The target is a DUF2513 domain-containing protein from Bacillota.

Target sequence: MGQLHIKGRILQLINENKALWDYEVADKILVEYNLTSDYWKKTVRVTLTDLYSSGLIESLEEKLDDGKHFEQDKILFKFAMTGFGLSRMRDTALL
Starting nanobody (VHH) sequence: DVQLQASGGGSVQAGGSLRLSCVASQNLSDFNTVGWYRQVPGSQRERVALIAGDYINYAGSVEGRFTISRDNAKNSIYLQMNNLKPEDSAVYYCRALSEGEYWGQGTQVTVSS

In silico complex, binder last:
């Protein structure tokens, strides 16, 4: 069986852990998919933004990046699944 | 199918304390997120506190004064509210989230100055 799409796996990671910072999602994805570049960190961040704007995940907390994760003064988000997001995971067999 | 029963509201003087309880009809471990929200007439419900796995979050206006907890053996979620202020007056709702979103009926908290 082929590797799950990164978008679908991101949803699974958030659901399994209940709440994750965007940088925690990125770290887990990069390790799991054997990815090592800033390009992939940015790709995960853009994907999270898309999932958020689609109403599949919600932000529980925000803080400023002190330069440790993506870059200084970026807003970091702690994400959790929404009810709509969980319903979509069921409909697409991610659960 | 999931029922949440909220209780513990009442009237109290500023500086007082109340403890809200919410009993779920099924295991709390079945929910991704459990929490408390409140609503003042004419406003949207706002989050007060939540638990998601090991993560606990409070609204800034209640941090240090309110404590959310859960007791899995009793299928209950609690909100200990200390040092209450008139601006804490609202209907408090418990919420549990899984594939569905479930709300308690609400319990009125009224804080007099």
């Amino acid at each position: 069986m082929g590797q799950l799409h990164i978008k679908g796996r991101i949803l699974q990671l958030i659901n399994e852990n209940k709440a994750l910072w965007d940088y925690e999602v990125a770290d887990k994805i990069l390790v799991e998919y054997n990815l090592t570049s800033d390009y992939w960190k940015k790709t995960v961040r853009v994907t999270l933004t898309d999932l958020y704007s689609s109403g599949l995940i919600e932000s529980l907390e925000e803080k400023l990046d002190d330069g440790k994760h993506f870059e200084q003064d970026k807003i970091l988000f702690k994400f959790a699944m929404t009810g709509f997001g969980l319903s979509r995971m069921r409909d697409t067999a991610l659960l | 199918d999931v029922q949440l029963q909220a209780s513990g509201g009442g009237s109290v003087q500023a500086g007082g304390s109340l403890r809200l309880s919410c009993v779920a009809s099924q295991n709390l471990s079945d929910f991704n997120t459990v929490g408390w929200y409140r609503q003042v007439p004419g406003s949207q419900r706002e989050r007060v506190a939540l638990i998601a796995g090991d993560y606990i979050n409070y609204a800034g206006s209640v941090e240090g004064r309110f404590t959310i907890s859960r007791d899995n053996a009793k299928n209950s979620i609690y909100l200990q509210m200390n040092n209450l202020k008139p601006e804490d007056s609202a209907v408090y709702y418990c919420r549990a989230l899984s594939e569905g979103e479930y709300w308690g009926q609400g319990t009125q908290v009224t804080v007099s100055s």

Every structure and every outcome described here was computed, not measured, and none should be taken as evidence of real binding; residues are numbered sequentially along each chain.

The first design carried the mutation E99I, in CDR3 of the nanobody. The modelled interface deteriorated, and the working design remained the starting sequence. E99 had formed a salt bridge with the target's R90, a helix residue, and had also packed against R90 and L95. With I99 the model no longer settled on a dependable placement, so no replacement contacts could be read. A plausible reason is the loss of charge: isoleucine is nonpolar and cannot pair with a positively charged arginine.

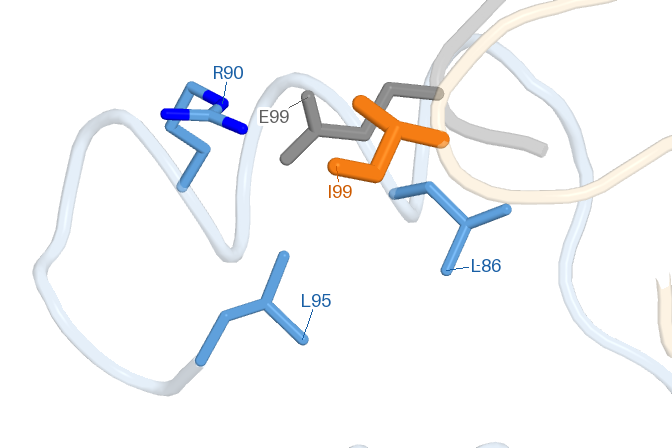
Close-up of E99I laid onto the earlier design's pose, with the old side chain in gray, the new one in orange and target residues L86, R90 and L95 in blue. Dashes in these pictures mark polar contacts in a single prediction; some don't hold up in repeat predictions, and the text doesn't count them.

The second design combined N32W in CDR1 with E99W in CDR3. The modelled interface deteriorated, and the working design was kept. N32 had hydrogen bonded to N15 on a target helix while packing against K18 and L86; E99 had made the salt bridge to R90. Neither tryptophan could be placed with confidence. Both mutations exchanged a polar or charged side chain for a large aromatic one, which probably suited these polar contacts poorly, but the pair was tested together and the fault cannot be assigned to either.

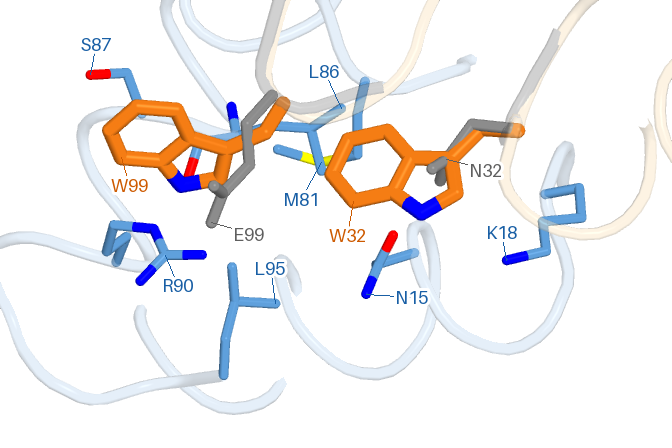
Close-up of N32W/E99W laid onto the earlier design's pose, with target residues N15, K18, M81, L86, S87, R90 and L95 drawn.

The third design tested S98V in CDR3, next to E99. The modelled interface deteriorated, so S98 was retained. This serine had made only light contact with the target's G83 and L86, and the valine variant gave no reliable pose from which to judge new contacts. Although valine is nonpolar, like L86, it is bulkier than serine, and a lack of spare room here may have outweighed any gain in greasy contact.

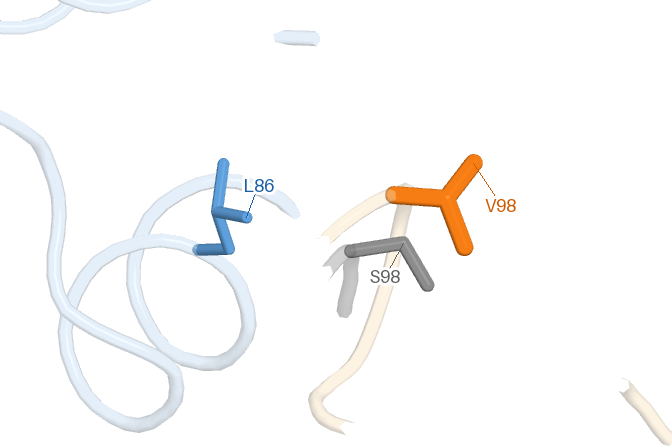
Close-up of S98V, with target residue L86 drawn.

The fourth design carried G53E in CDR2. The modelled interface deteriorated, and G53 stayed in place. The glycine had only grazed K18, a lysine in a target loop. On charge alone a glutamate facing a lysine looks attractive, yet the model found no trustworthy position for E53. The likely cost was the introduction of a long side chain where glycine has none.

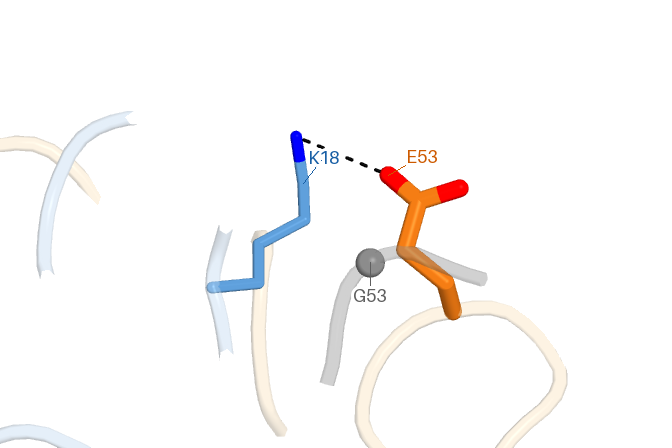
Close-up of G53E, with target residue K18 drawn.

The fifth design tested L50T, also in CDR2. The modelled interface deteriorated, and the working design went forward unchanged. L50 had packed against L60, a leucine on a target strand, in a contact between two nonpolar side chains. Threonine is smaller and partly polar, so it probably offered L60 a weaker partner; the variant's pose was too uncertain to show what took its place.

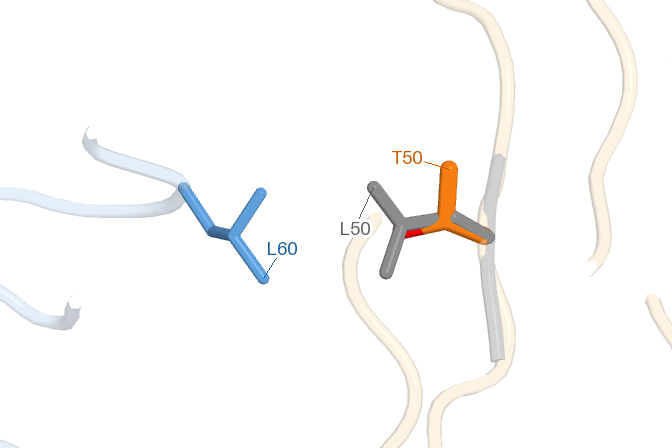
Close-up of L50T laid onto the earlier design's pose, with target residue L60 drawn.

The sixth design joined N32E in CDR1 to S98E in CDR3. The modelled interface deteriorated, and both original residues were kept. N32 had supplied the hydrogen bond to N15 and packing on K18 and L86, while S98 had lightly touched G83 and L86. No confident arrangement emerged for either glutamate. Placing a charged side chain beside nonpolar L86 was probably unfavorable, even with K18 nearby, though the two mutations were not separated.

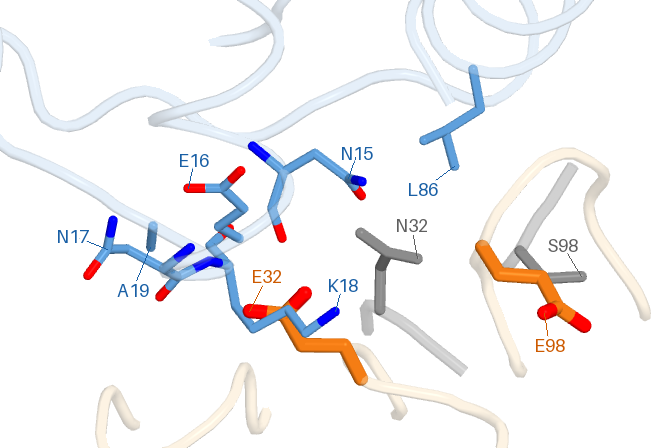
Close-up of N32E/S98E laid onto the earlier design's pose, with target residues N15, E16, N17, K18, A19 and L86 drawn.

The seventh design paired T33S in CDR1 with S98G in CDR3. The modelled interface improved greatly, and this double mutant became the working design. Residue 33 had no steady contact with the target either before or after the change. At position 98, the slight contact with G83 and L86 shrank to a slight contact with L86 alone. The contacts therefore do not account for so large a gain. Both new side chains are smaller than the old ones, which may have eased the fit, but which mutation mattered more is unknown.

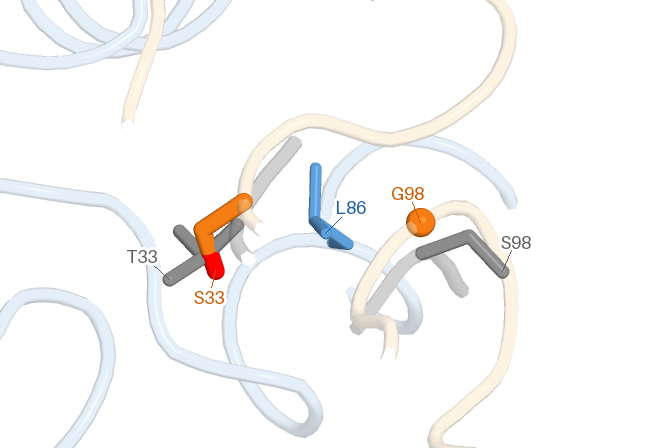
Close-up of T33S/S98G, with target residue L86 drawn.

The eighth design added E101D, near the end of CDR3. The modelled interface improved, and D101 was carried forward. Neither the glutamate nor the aspartate held a steady contact with the target, and the one recorded change elsewhere was a loss: the binder's L97 no longer packed against T82. The contacts thus leave the improvement unexplained. Aspartate keeps the negative charge on a shorter side chain, so an indirect effect on the loop is possible.

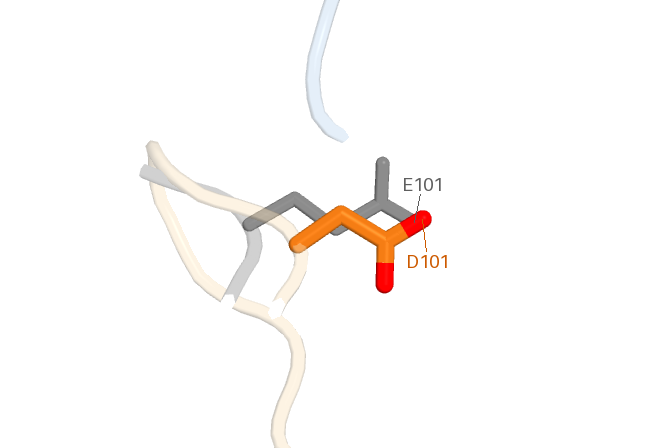
Close-up of E101D, where no target residue lies close enough to be drawn.

The ninth design returned to CDR2 with G53N. The modelled interface deteriorated sharply, and G53 was retained. In this case the new residue could be placed, and N53 packed against K18 more fully than the glycine had. L97 also gained packing on L86, and the backbone of E99 hydrogen bonded to R90. Against this, Y55 lost its packing on A19 and E99 lost its salt bridge with R90. The added side chain may have bought its local contact by disturbing neighboring ones.

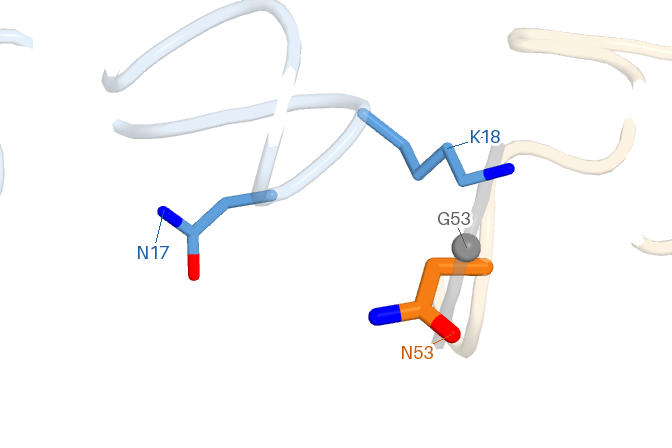
Close-up of G53N, with target residues N17 and K18 drawn.

The tenth design carried G98W, replacing the glycine introduced earlier in CDR3. The modelled interface deteriorated, and G98 was kept. Despite its size, W98 made no more than a light contact with L86. Around it, N32 gained a hydrogen bond to the backbone of N15 but lost its packing on L86; L97 gained packing on L86; and E99 exchanged its salt bridge with R90 for a backbone hydrogen bond to the same residue. A large aromatic ring that finds so little to pack against probably costs more than it returns.

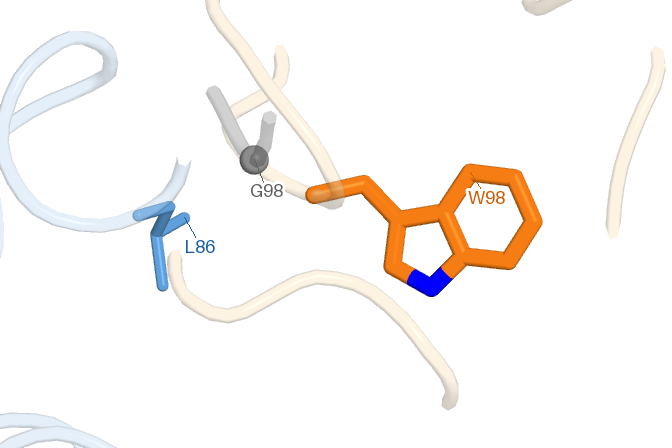
Close-up of G98W, with target residue L86 drawn.

The eleventh design tested L50W in CDR2. The modelled interface deteriorated sharply, and the working design kept L50. The leucine's packing on L60 was again the contact at stake, and the model could not place the tryptophan with confidence. Tryptophan is largely nonpolar, so polarity is an unlikely culprit; its much greater size is the simpler explanation.

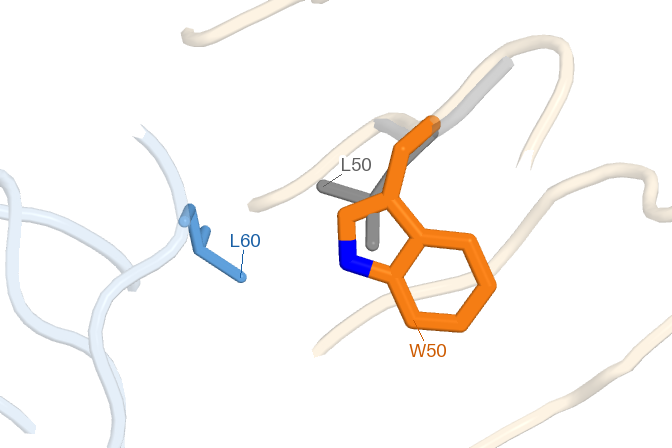
Close-up of L50W, with target residue L60 drawn.

The twelfth design placed a nonpolar side chain at position 53 through G53L. The modelled interface deteriorated sharply, and the glycine again remained. G53 had only brushed K18, and L53 yielded no dependable pose. Since acidic, polar and nonpolar replacements had now all fared poorly here, the shared problem was probably the presence of a sizeable side chain rather than its particular chemistry.

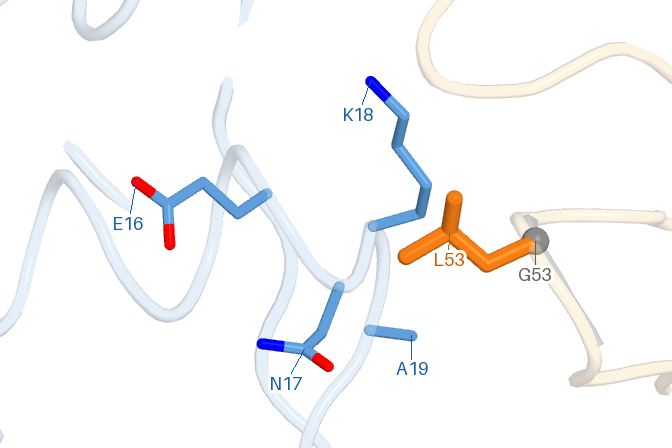
Close-up of G53L laid onto the earlier design's pose, with target residues E16, N17, K18 and A19 drawn.

The thirteenth design carried L28I, at the start of CDR1. The modelled interface improved, and I28 joined the working design. Residue 28 had no steady target contact in either form, so any benefit was indirect. Nearby, the backbone of D30 gained a hydrogen bond to K18, and L97 gained packing on G83 and L86. N32 lost its packing on K18, and the salt bridge between E99 and R90 disappeared. Leucine and isoleucine are similar in size and polarity, so a small adjustment in loop shape is a reasonable guess, not a demonstrated cause.

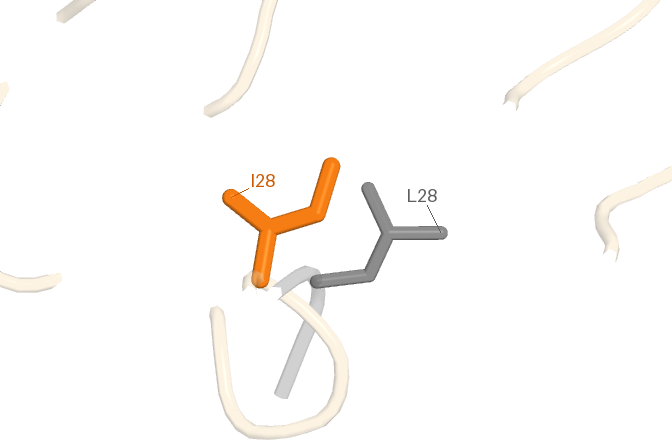
Close-up of L28I, where no target residue lies close enough to be drawn.

The fourteenth design tested A52V in CDR2. The modelled interface deteriorated sharply, and A52 was retained. The alanine had packed against K18, and no confident placement was found for the valine. The change adds bulk without altering the nonpolar character, which suggests that space at this position was limited.

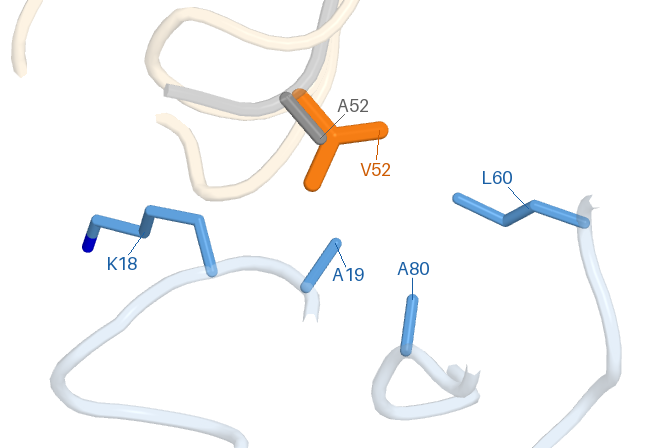
Close-up of A52V, with target residues K18, A19, L60 and A80 drawn.

The fifteenth design carried N57E, toward the end of CDR2. The modelled interface deteriorated sharply, leaving N57 in the working design. The asparagine had lightly touched L60 and E61 on a target strand, whereas E57 had no reliable pose. Repulsion between the new negative charge and the target's own E61 is the likeliest reason.

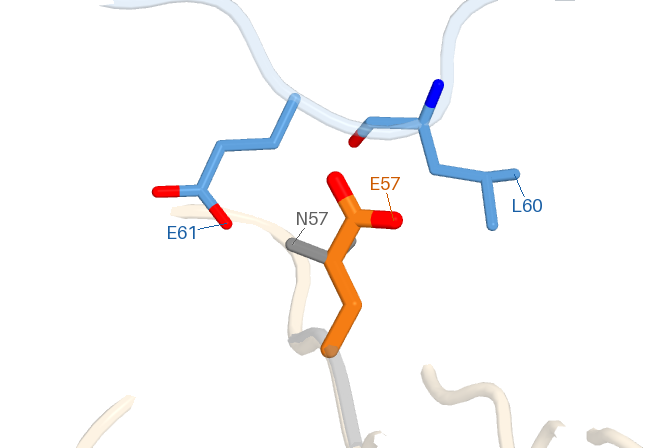
Close-up of N57E laid onto the earlier design's pose, with target residues L60 and E61 drawn.

The sixteenth design tested Y55V in CDR2. The modelled interface deteriorated sharply, and Y55 was kept. The tyrosine had packed against A19, L60 and K78 and hydrogen bonded to E61. V55 still packed on L60 and K78 but lost A19 and the hydrogen bond. Elsewhere, the S29 backbone hydrogen bonded to K18, replacing the bond from D30's backbone; N32 gained a hydrogen bond to the backbone of N15; D54 formed a salt bridge with K78; and A52 lost its packing on K18. These gains evidently did not compensate, perhaps because valine lacks both the aromatic ring and the hydroxyl group.

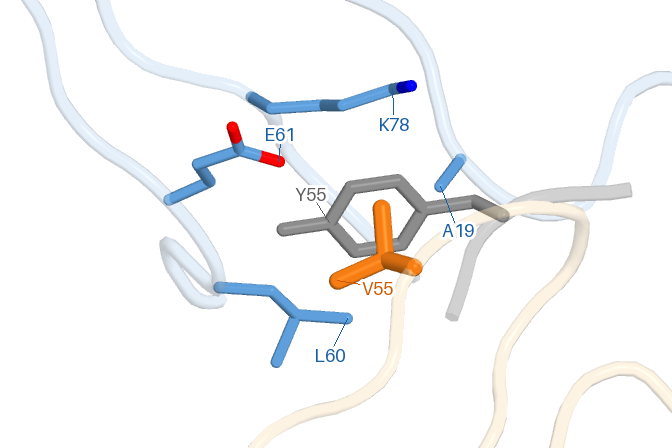
Close-up of Y55V, with target residues A19, L60, E61 and K78 drawn.

The best design overall was therefore the one carrying L28I/T33S/S98G/E101D, whose modelled interface was greatly improved over the start and was predicted with confidence.

Final nanobody sequence: DVQLQASGGGSVQAGGSLRLSCVASQNISDFNSVGWYRQVPGSQRERVALIAGDYINYAGSVEGRFTISRDNAKNSIYLQMNNLKPEDSAVYYCRALGEGDYWGQGTQVTVSS

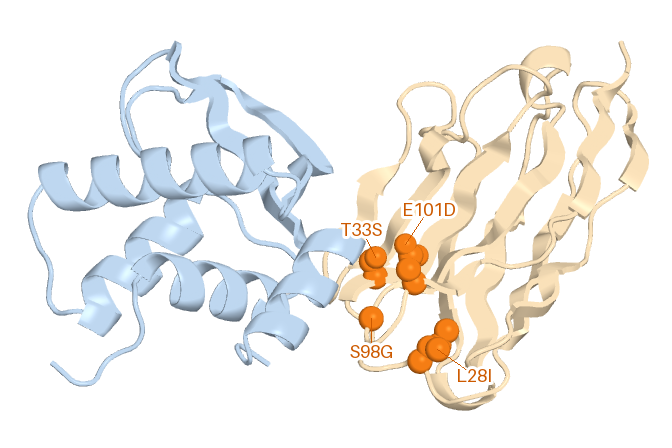
The whole final complex, with the target in pale blue, the binder in pale orange and the side chains that differ from the start shown as orange spheres.

For this target, the predictions favored a CDR2 that keeps its original shape and size. Y55 was the central contact, joining an aromatic ring that packed on A19, L60 and K78 to a hydrogen bond with E61; valine preserved only part of this. L50 called for a mid-sized nonpolar side chain against L60, as both smaller, more polar threonine and larger tryptophan did worse. A52 was best left small beside K18, and G53 best left without a side chain. At N57, near E61, a negative charge was best avoided.

In CDR1, N32 was a polar contact to N15 that also packed on L86. Tryptophan and glutamate there both accompanied poorer predictions, but always alongside a second mutation, so the case for asparagine is suggestive only. In CDR3, L97 supplied nonpolar packing on G83 and L86. Position 98 appeared to want a very small residue: valine and tryptophan each did worse alone and glutamate did worse in a pair, while glycine's success came together with T33S. E99 is a subtler case. Isoleucine was unfavorable, yet the final design lost the salt bridge to R90 and met that residue through a backbone hydrogen bond instead, so the salt bridge itself was not indispensable.

Finally, conservative changes away from direct contact, L28I and E101D, were predicted to help for reasons the contacts do not reveal. The predictions therefore favor preserving the CDR2 contacts, avoiding added bulk at positions 52, 53 and 98, and exploring subtle changes in the supporting loop residues.